Q: The target is toxin HigB-2 from Methanosarcinales.
Target sequence: MVDVKFEAVPEFRKELKKLSKKYRSLNNDFENFQKVLTKTLPNHTSGTFEISGLGANVKTPIYKVKNFRSRDFRGKGCRSGFRIIYAHMQDSEKIIFIEIYHKSNKSNHVVETIKKYFEEI
Starting VH and VL, each numbered sequentially along its chain: VH: EVQLVESGGDLVKPGGSLKLSCAASRFRSRVNDFSWVRQTPDKRLEWVATIYLLLGITYYPDSVKGRFTISRDNAKNTLYLQMSSLRSEDTAMYYCARNRGYYLGYWGQGTSVTVSS VL: DVVMTQTPLSLPVSLGDQASISCRSSQSLLSSNGNNRLHWYLQKPGQSPKVLMYKASNRDSGVSDRFSGSGSGTDFTLKISRVEAEDLGVYFCSQSLQRPVTFGAGTKLELK

The predicted pose of the binder on its target:
């Protein structure tokens, strides 16, 4: 088991709270995702991709999870439609969650939120 | 390069106050964690404060708790150590450090604090 | 508080020698995830401390492979296979398992 610390930016916490009102299993699904991630690191879960095109000043690897499993979407397996964005701060053994959304509500992640926290000056 | 530059060290009388600064260059402090460590005249190292910036949580050892406060100003990319009720045993070189997980990955050059009558 | 005991406190060497430094803790430094939260710092003359090794056996970026760390639980060793002039200074071990974070008294590596 990897000795990793999980944190979340305020935007993520707000989005998770909002989505959890509609998707009652989401908090539990997210806790299960974190447990799985502690077993797979330094490798990421299946269906997780590093985001490109963030510019030279975002040096922390940023990942997008497309294969998030949800109890509220049984029968769809890993195609729940949720997307999770997180940073892997490799040298500090820390995962910082940046954004969570459902693809029915928006088509893509918000680069500005990523840059707010991870763009070096 | 990541750089940390401390300032504000001075000679101060017992019972006095002093505010140390740590300027952090070339990295975004909003998600980094920082510590202050002091080196006493006998060359021993003593941890004195940590701030977890994203969580807004601070920790102190009993030796300084209630007297020292670590804080930050994101607009200036600067960390502070407010010291009050200073004692002779607080005399030390004070280092600002950036945490990397559970260890101190980057250290500044230090600023000297002397508490003497 | 976790007490860190380093031996020796002074280690005179000739360049090219092998050197070995011991660090012992009053409590186990092994985390629930199987990681030893024991770290080594080097303070060269006139400089601030810099991290050398983390989690007992991992070298920081740019640290020569002449350095190796070993041990688990309460008993840790730092080895230098061939001492060079740039290695001289004071070596501190530190634990970060329990607050307060604590340091050993240091081992001064110096020329005979």
Every structure and binding outcome here is a computed estimate from predicted interfaces; none has been measured. With the starting design as the reference, what happens to a mutant with VH L54I, VH L55Y and VL R37K?

A: In the reference, VH L54 packs against target V9, I96 and Y117, VH L55 rests on target E7, and VL R37 forms a salt bridge with target D3. This mutant is predicted to weaken binding, so the reference stays. No reliable placement emerges for the new side chains, so the contacts can't say which mutation matters. One possibility is that tyrosine is too bulky for leucine's place at VH 55.

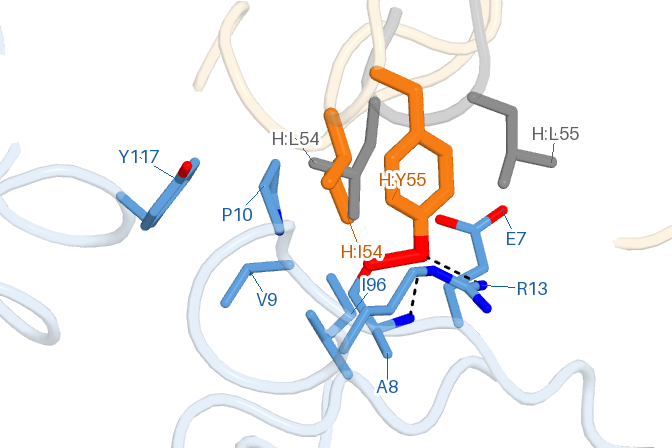
VH L54I and L55Y near target E7, V9, I96 and Y117, with the old side chains gray, the new ones orange and the target's residues blue. Only one of the repeated predictions is pictured each time, with dashes for its possible hydrogen bonds; the text goes by what most predictions agree on, which may be fewer bonds.

Q: What about VH R28E, R30F and L55D together?

A: VH R28 lightly touches target E119 and I121, R30 grazes target K116 and Y117, and L55 packs on target E7. The trio is predicted to weaken binding, and the reference is unchanged. The new contacts can't be modelled with confidence. Charge offers a likely reason: E28 and D55 both bring a negative group towards acidic target residues.

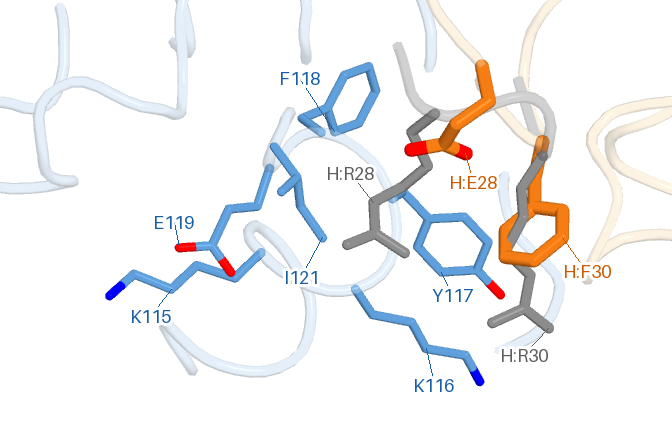
VH R28E and R30F beside target K116, Y117, E119 and I121.

Q: Next, VH F27V and R30A with VL N35L?

A: VH F27 has no steady contact, R30 only grazes target K116 and Y117, and VL N35 packs on target D3. Predicted binding is about the same, so none of these mutations is carried forward. L35 still packs on target D3, A30 touches nothing steadily, and VH L55 loses its contact with target E7. Leucine probably gains little here because it has no polar group to offer an aspartate.

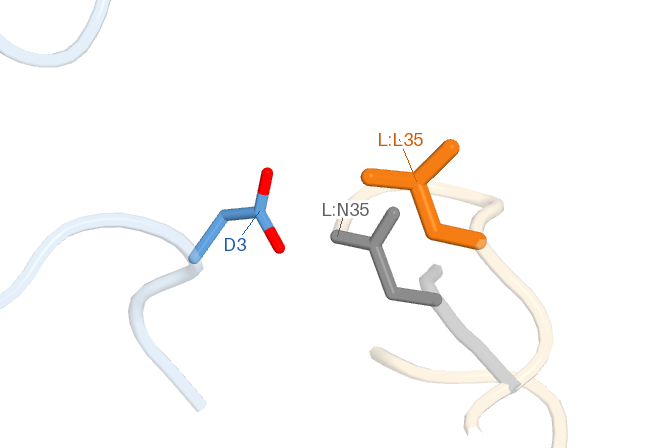
VL N35L beside target D3.

Q: And VH R26F, R28S and L55I?

A: The two arginines lie lightly against the target's acidic tail, R26 at E120 and R28 at E119 and I121, while L55 packs on target E7. This mutant is predicted to weaken binding; the reference holds. Its new contacts are unresolved, but giving up two positive charges near glutamates is a plausible cause.

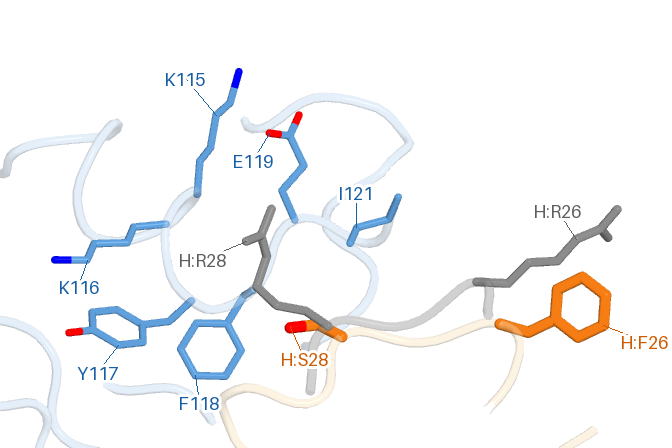
VH R26F and R28S near target Y117, E119 and I121.

Q: Now VH N32E and N99L with VL N35Y?

A: VH N32 lightly touches target M89, N99 touches nothing steadily, and VL N35 packs on target D3. Together they are predicted to strengthen binding, and all three mutations enter the reference. Y35 now packs on target M1, V2 and D3 and hydrogen-bonds to the backbone of M1 and D3. VL K55 adds a salt bridge with target D3, L99 grazes target S92, and E32 has no steady contact. VH L55 and R100 lose their packing on target E7 and D91. The larger aromatic ring at VL 35 probably helps, though no mutation is tested alone.

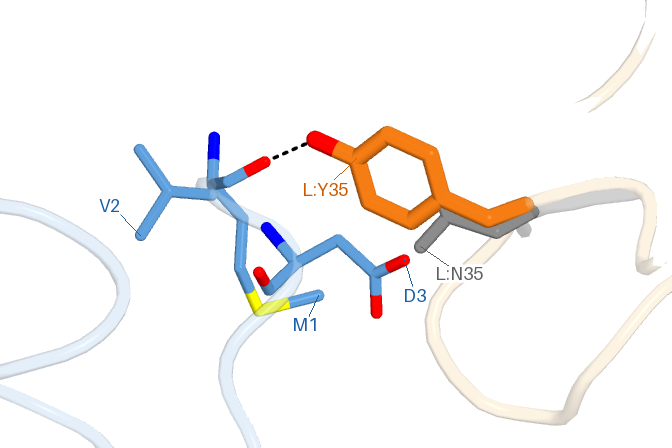
VL N35Y with target M1, V2 and D3, the old binder laid onto the new pose.

Q: From that reference, what do VH L99D and Y102H with VL K55Y do?

A: VH L99 grazes target S92, Y102 packs on target K5, and VL K55 forms salt bridges with target D3 and E93. The mutant is predicted to weaken binding by a large margin, so the reference stays. No trustworthy new contacts are available. Removing the lysine's positive charge between two acids is a likely contributor.

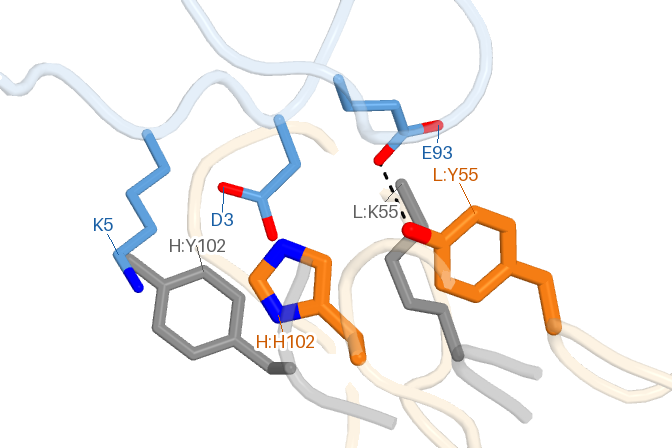
VL K55Y and VH Y102H near target D3, K5 and E93.

Q: VH R28K and D33Y with VL K55D?

A: VH R28 hydrogen-bonds to target T60. D33 forms a salt bridge with target K94, despite sitting close to the like-charged E7, and VL K55 bridges target D3 and E93. This combination is also predicted to weaken binding greatly, and the reference is kept. The new side chains can't be placed reliably. At VL 55, an aspartate would probably repel the two acids that lysine attracts.

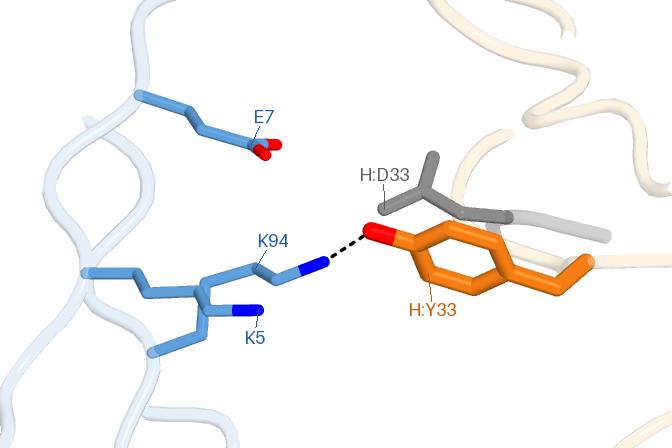
VH D33Y near target K5, E7 and K94.

Q: What if VH carries R28I and R30K, and VL carries Y35I?

A: VH R28 hydrogen-bonds to target T60, R30 grazes target K116, and VL Y35 covers target M1, V2 and D3. Binding is predicted to weaken, leaving the reference as it was. I28 has no steady contact, K30 only grazes target K116 and Y117, and I35 packs on D3 alone. VH Y102 gains packing on target D3, but VH V31 loses Y117 and VL K55 loses its D3 salt bridge. Isoleucine is smaller than tyrosine and can't hydrogen-bond through its side chain, which may explain the thinner contact.

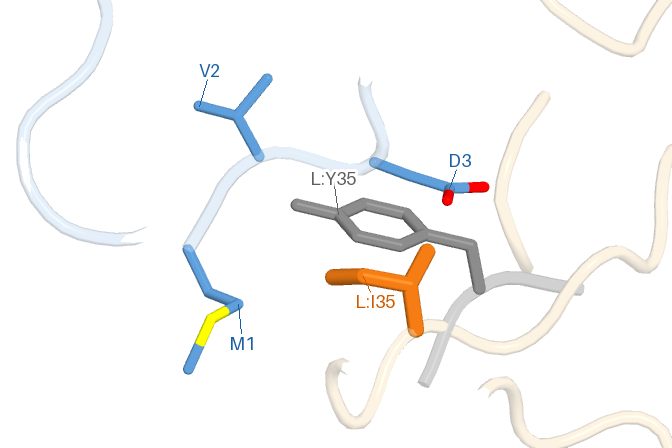
VL Y35I beside target M1, V2 and D3.

Q: And the same VH pair, R28I and R30K, with VL Y35N instead?

A: The starting contacts are the same as for the previous mutant. This one is predicted to weaken binding far more than the reference can spare, so nothing is adopted. The two mutants differ only at VL 35, so in this setting asparagine is predicted to be worse than isoleucine. Its contacts aren't resolved, but a small polar side chain probably covers target M1 and V2 poorly.

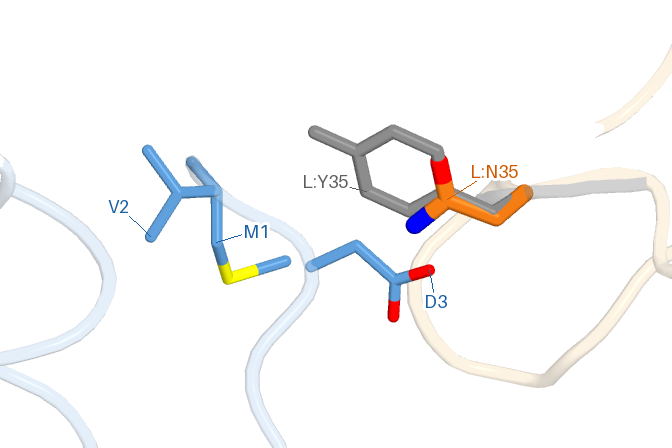
VL Y35N near target M1, V2 and D3, the variant laid onto the earlier design's pose.

Q: VH V31A and Y102L with VL Y35D?

A: VH V31 packs among target M89, I96, Y117 and F118, and its backbone hydrogen-bonds to K94. VH Y102 packs on target K5, and VL Y35 covers M1, V2 and D3. Predicted binding falls sharply, and the reference survives. With no dependable new contacts, blame can't be divided, but an aspartate at VL 35 would probably repel target D3.

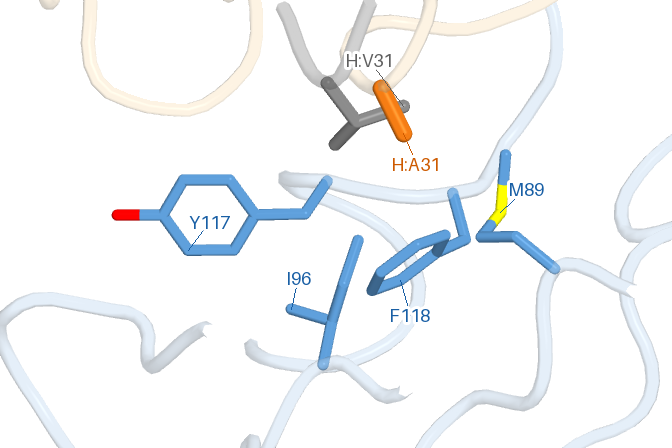
VH V31A among target M89, I96, Y117 and F118.

Q: VH L54M with VL Y35M and K55R?

A: VH L54 packs on target V9, I96 and Y117, VL Y35 on M1, V2 and D3, and VL K55 bridges D3 and E93. Predicted binding is essentially level, so the reference doesn't change. M54 adds target A8. M35 keeps the packing without the hydrogen bonds, and R55 keeps the E93 salt bridge but not the one to D3. Elsewhere, VH R30 packs on target Y117, E32 hydrogen-bonds to S92, and R100 packs on D91. The likely reason for the tie is that each swap roughly preserves size or charge.

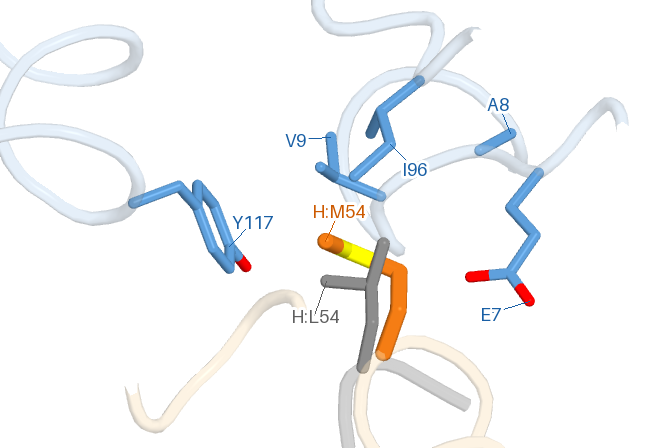
VH L54M near target A8, V9, I96 and Y117.

Q: VH F34Y and L104P with VL Y35F?

A: Neither VH residue has steady target contact; VL Y35 packs on target M1, V2 and D3 and hydrogen-bonds to the backbone of M1 and D3. The mutant is predicted to strengthen binding, and all three mutations join the reference. F35 keeps the packing but not the hydrogen bonds. VH E32 gains a hydrogen bond to target S92, D33 a salt bridge with K5, and R100 one with E93. The contacts don't show which mutation brings this about; phenylalanine at least keeps the aromatic ring.

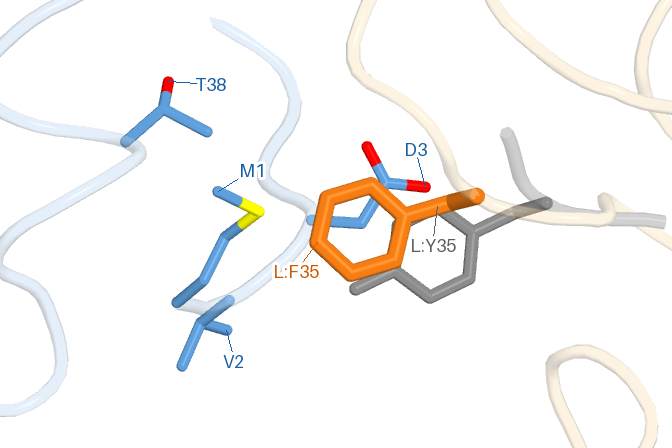
VL Y35F beside target M1, V2 and D3.

Q: On the updated reference, VH R26K, L54V and Y103N?

A: VH R26 has no steady contact, L54 packs on target E7, V9, I96 and Y117, and Y103 packs on and hydrogen-bonds to E93. This mutant is predicted to weaken binding, so the reference remains. The pose shifts: V54 meets target M89, I96, Y117 and F118, while V31 loses I96, Y117 and its backbone hydrogen bond to K94. VH L55 gains target E7 and V9, and VL N33 hydrogen-bonds to the backbone of V4. N103 has no steady contact, probably because it is smaller than tyrosine.

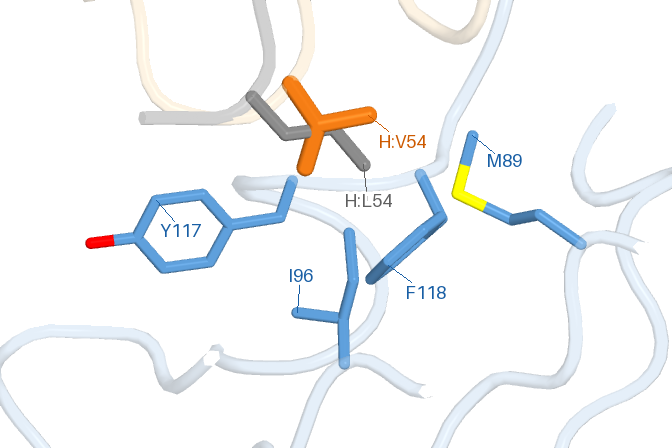
VH L54V near target M89, I96, Y117 and F118, the old binder laid onto the new pose.

Q: VH Y52S with VL S31N and S57T?

A: VH Y52 packs on target K5, while the two VL serines have no steady contact. Together the mutations are predicted to strengthen binding, and all three are carried forward. N31 hydrogen-bonds to target D3, S52 just grazes E7, and T57 still touches nothing steadily. Asparagine's longer polar side chain may help at VL 31, but its effect isn't isolated.

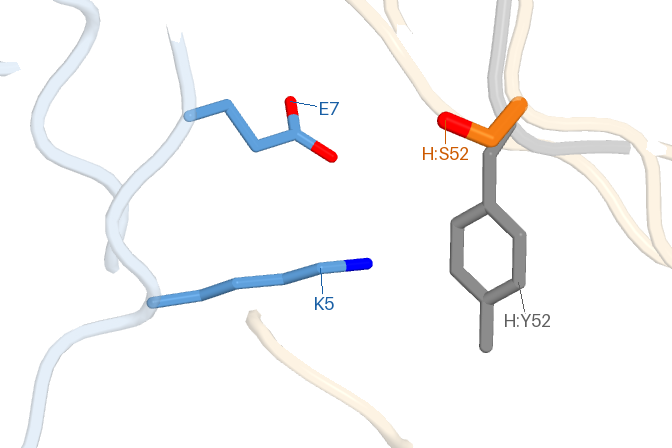
VH Y52S near target K5 and E7.

Q: VH R28S, E32L and Y102G?

A: VH R28 forms a salt bridge with target D91, hydrogen-bonds to T60 and packs on M89 and E120. E32 packs on target M89 and hydrogen-bonds to S92, and Y102 packs on K5. The mutant is predicted to weaken binding; the reference stands. S28 hydrogen-bonds to the backbone of target Y117, L32 grazes M89 and S92, and G102 touches nothing steadily. VH R100 swaps target E93 for D91, L55 gains E7, and D33 loses K5. A likely factor is that serine and leucine can't replace the charged groups they displace.

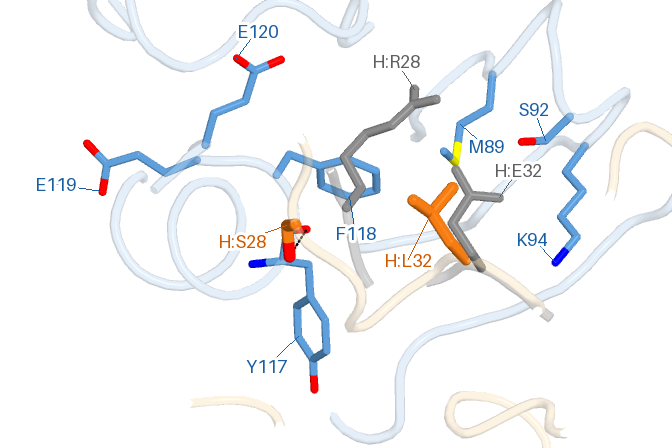
VH R28S and E32L near target M89, S92, Y117 and E120.

Q: Which design is best overall?

A: It is the reference that includes VH Y52S, VL S31N and VL S57T. Against the start it carries VH N32E, F34Y, Y52S, N99L and L104P, and VL S31N, N35F and S57T. Its binding is predicted to be much stronger than the starting design's, with moderate confidence in the modelled interface.
Final VH and VL: VH: EVQLVESGGDLVKPGGSLKLSCAASRFRSRVEDYSWVRQTPDKRLEWVATISLLLGITYYPDSVKGRFTISRDNAKNTLYLQMSSLRSEDTAMYYCARLRGYYPGYWGQGTSVTVSS VL: DVVMTQTPLSLPVSLGDQASISCRSSQSLLNSNGFNRLHWYLQKPGQSPKVLMYKATNRDSGVSDRFSGSGSGTDFTLKISRVEAEDLGVYFCSQSLQRPVTFGAGTKLELK

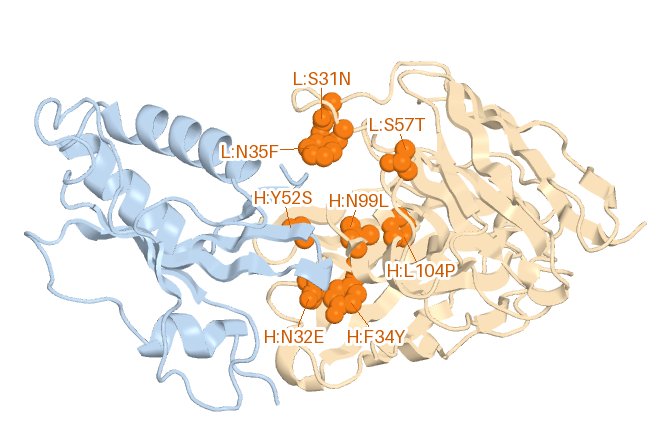
The whole final complex, target pale blue and binder pale orange, with the side chains that differ from the start as orange spheres.

Q: What does this target want from a binder?

A: The predictions favor a greasy centre ringed by matched charges. VH V31 and L54 fill the centre against target I96 and Y117. Leucine or methionine seems to suit VH 54, while isoleucine and valine appear only in weakened mutants. VL 35 favors a large hydrophobic side chain, preferably aromatic, over target M1, V2 and D3; asparagine and aspartate there are best avoided.

Around that centre, VL K55 faces target D3 and E93 and should stay positive, as arginine roughly holds level while tyrosine and aspartate accompany large losses. VH R28, R98 and R100 and VL R37 also answer target acids, and VH D33 answers K5 and K94. VH Y102 and Y103 add contact at target K5 and E93, and their tested replacements all sit in weakened mutants. Most mutations were tried in groups, so apart from isoleucine over asparagine at VL 35, these preferences remain tentative.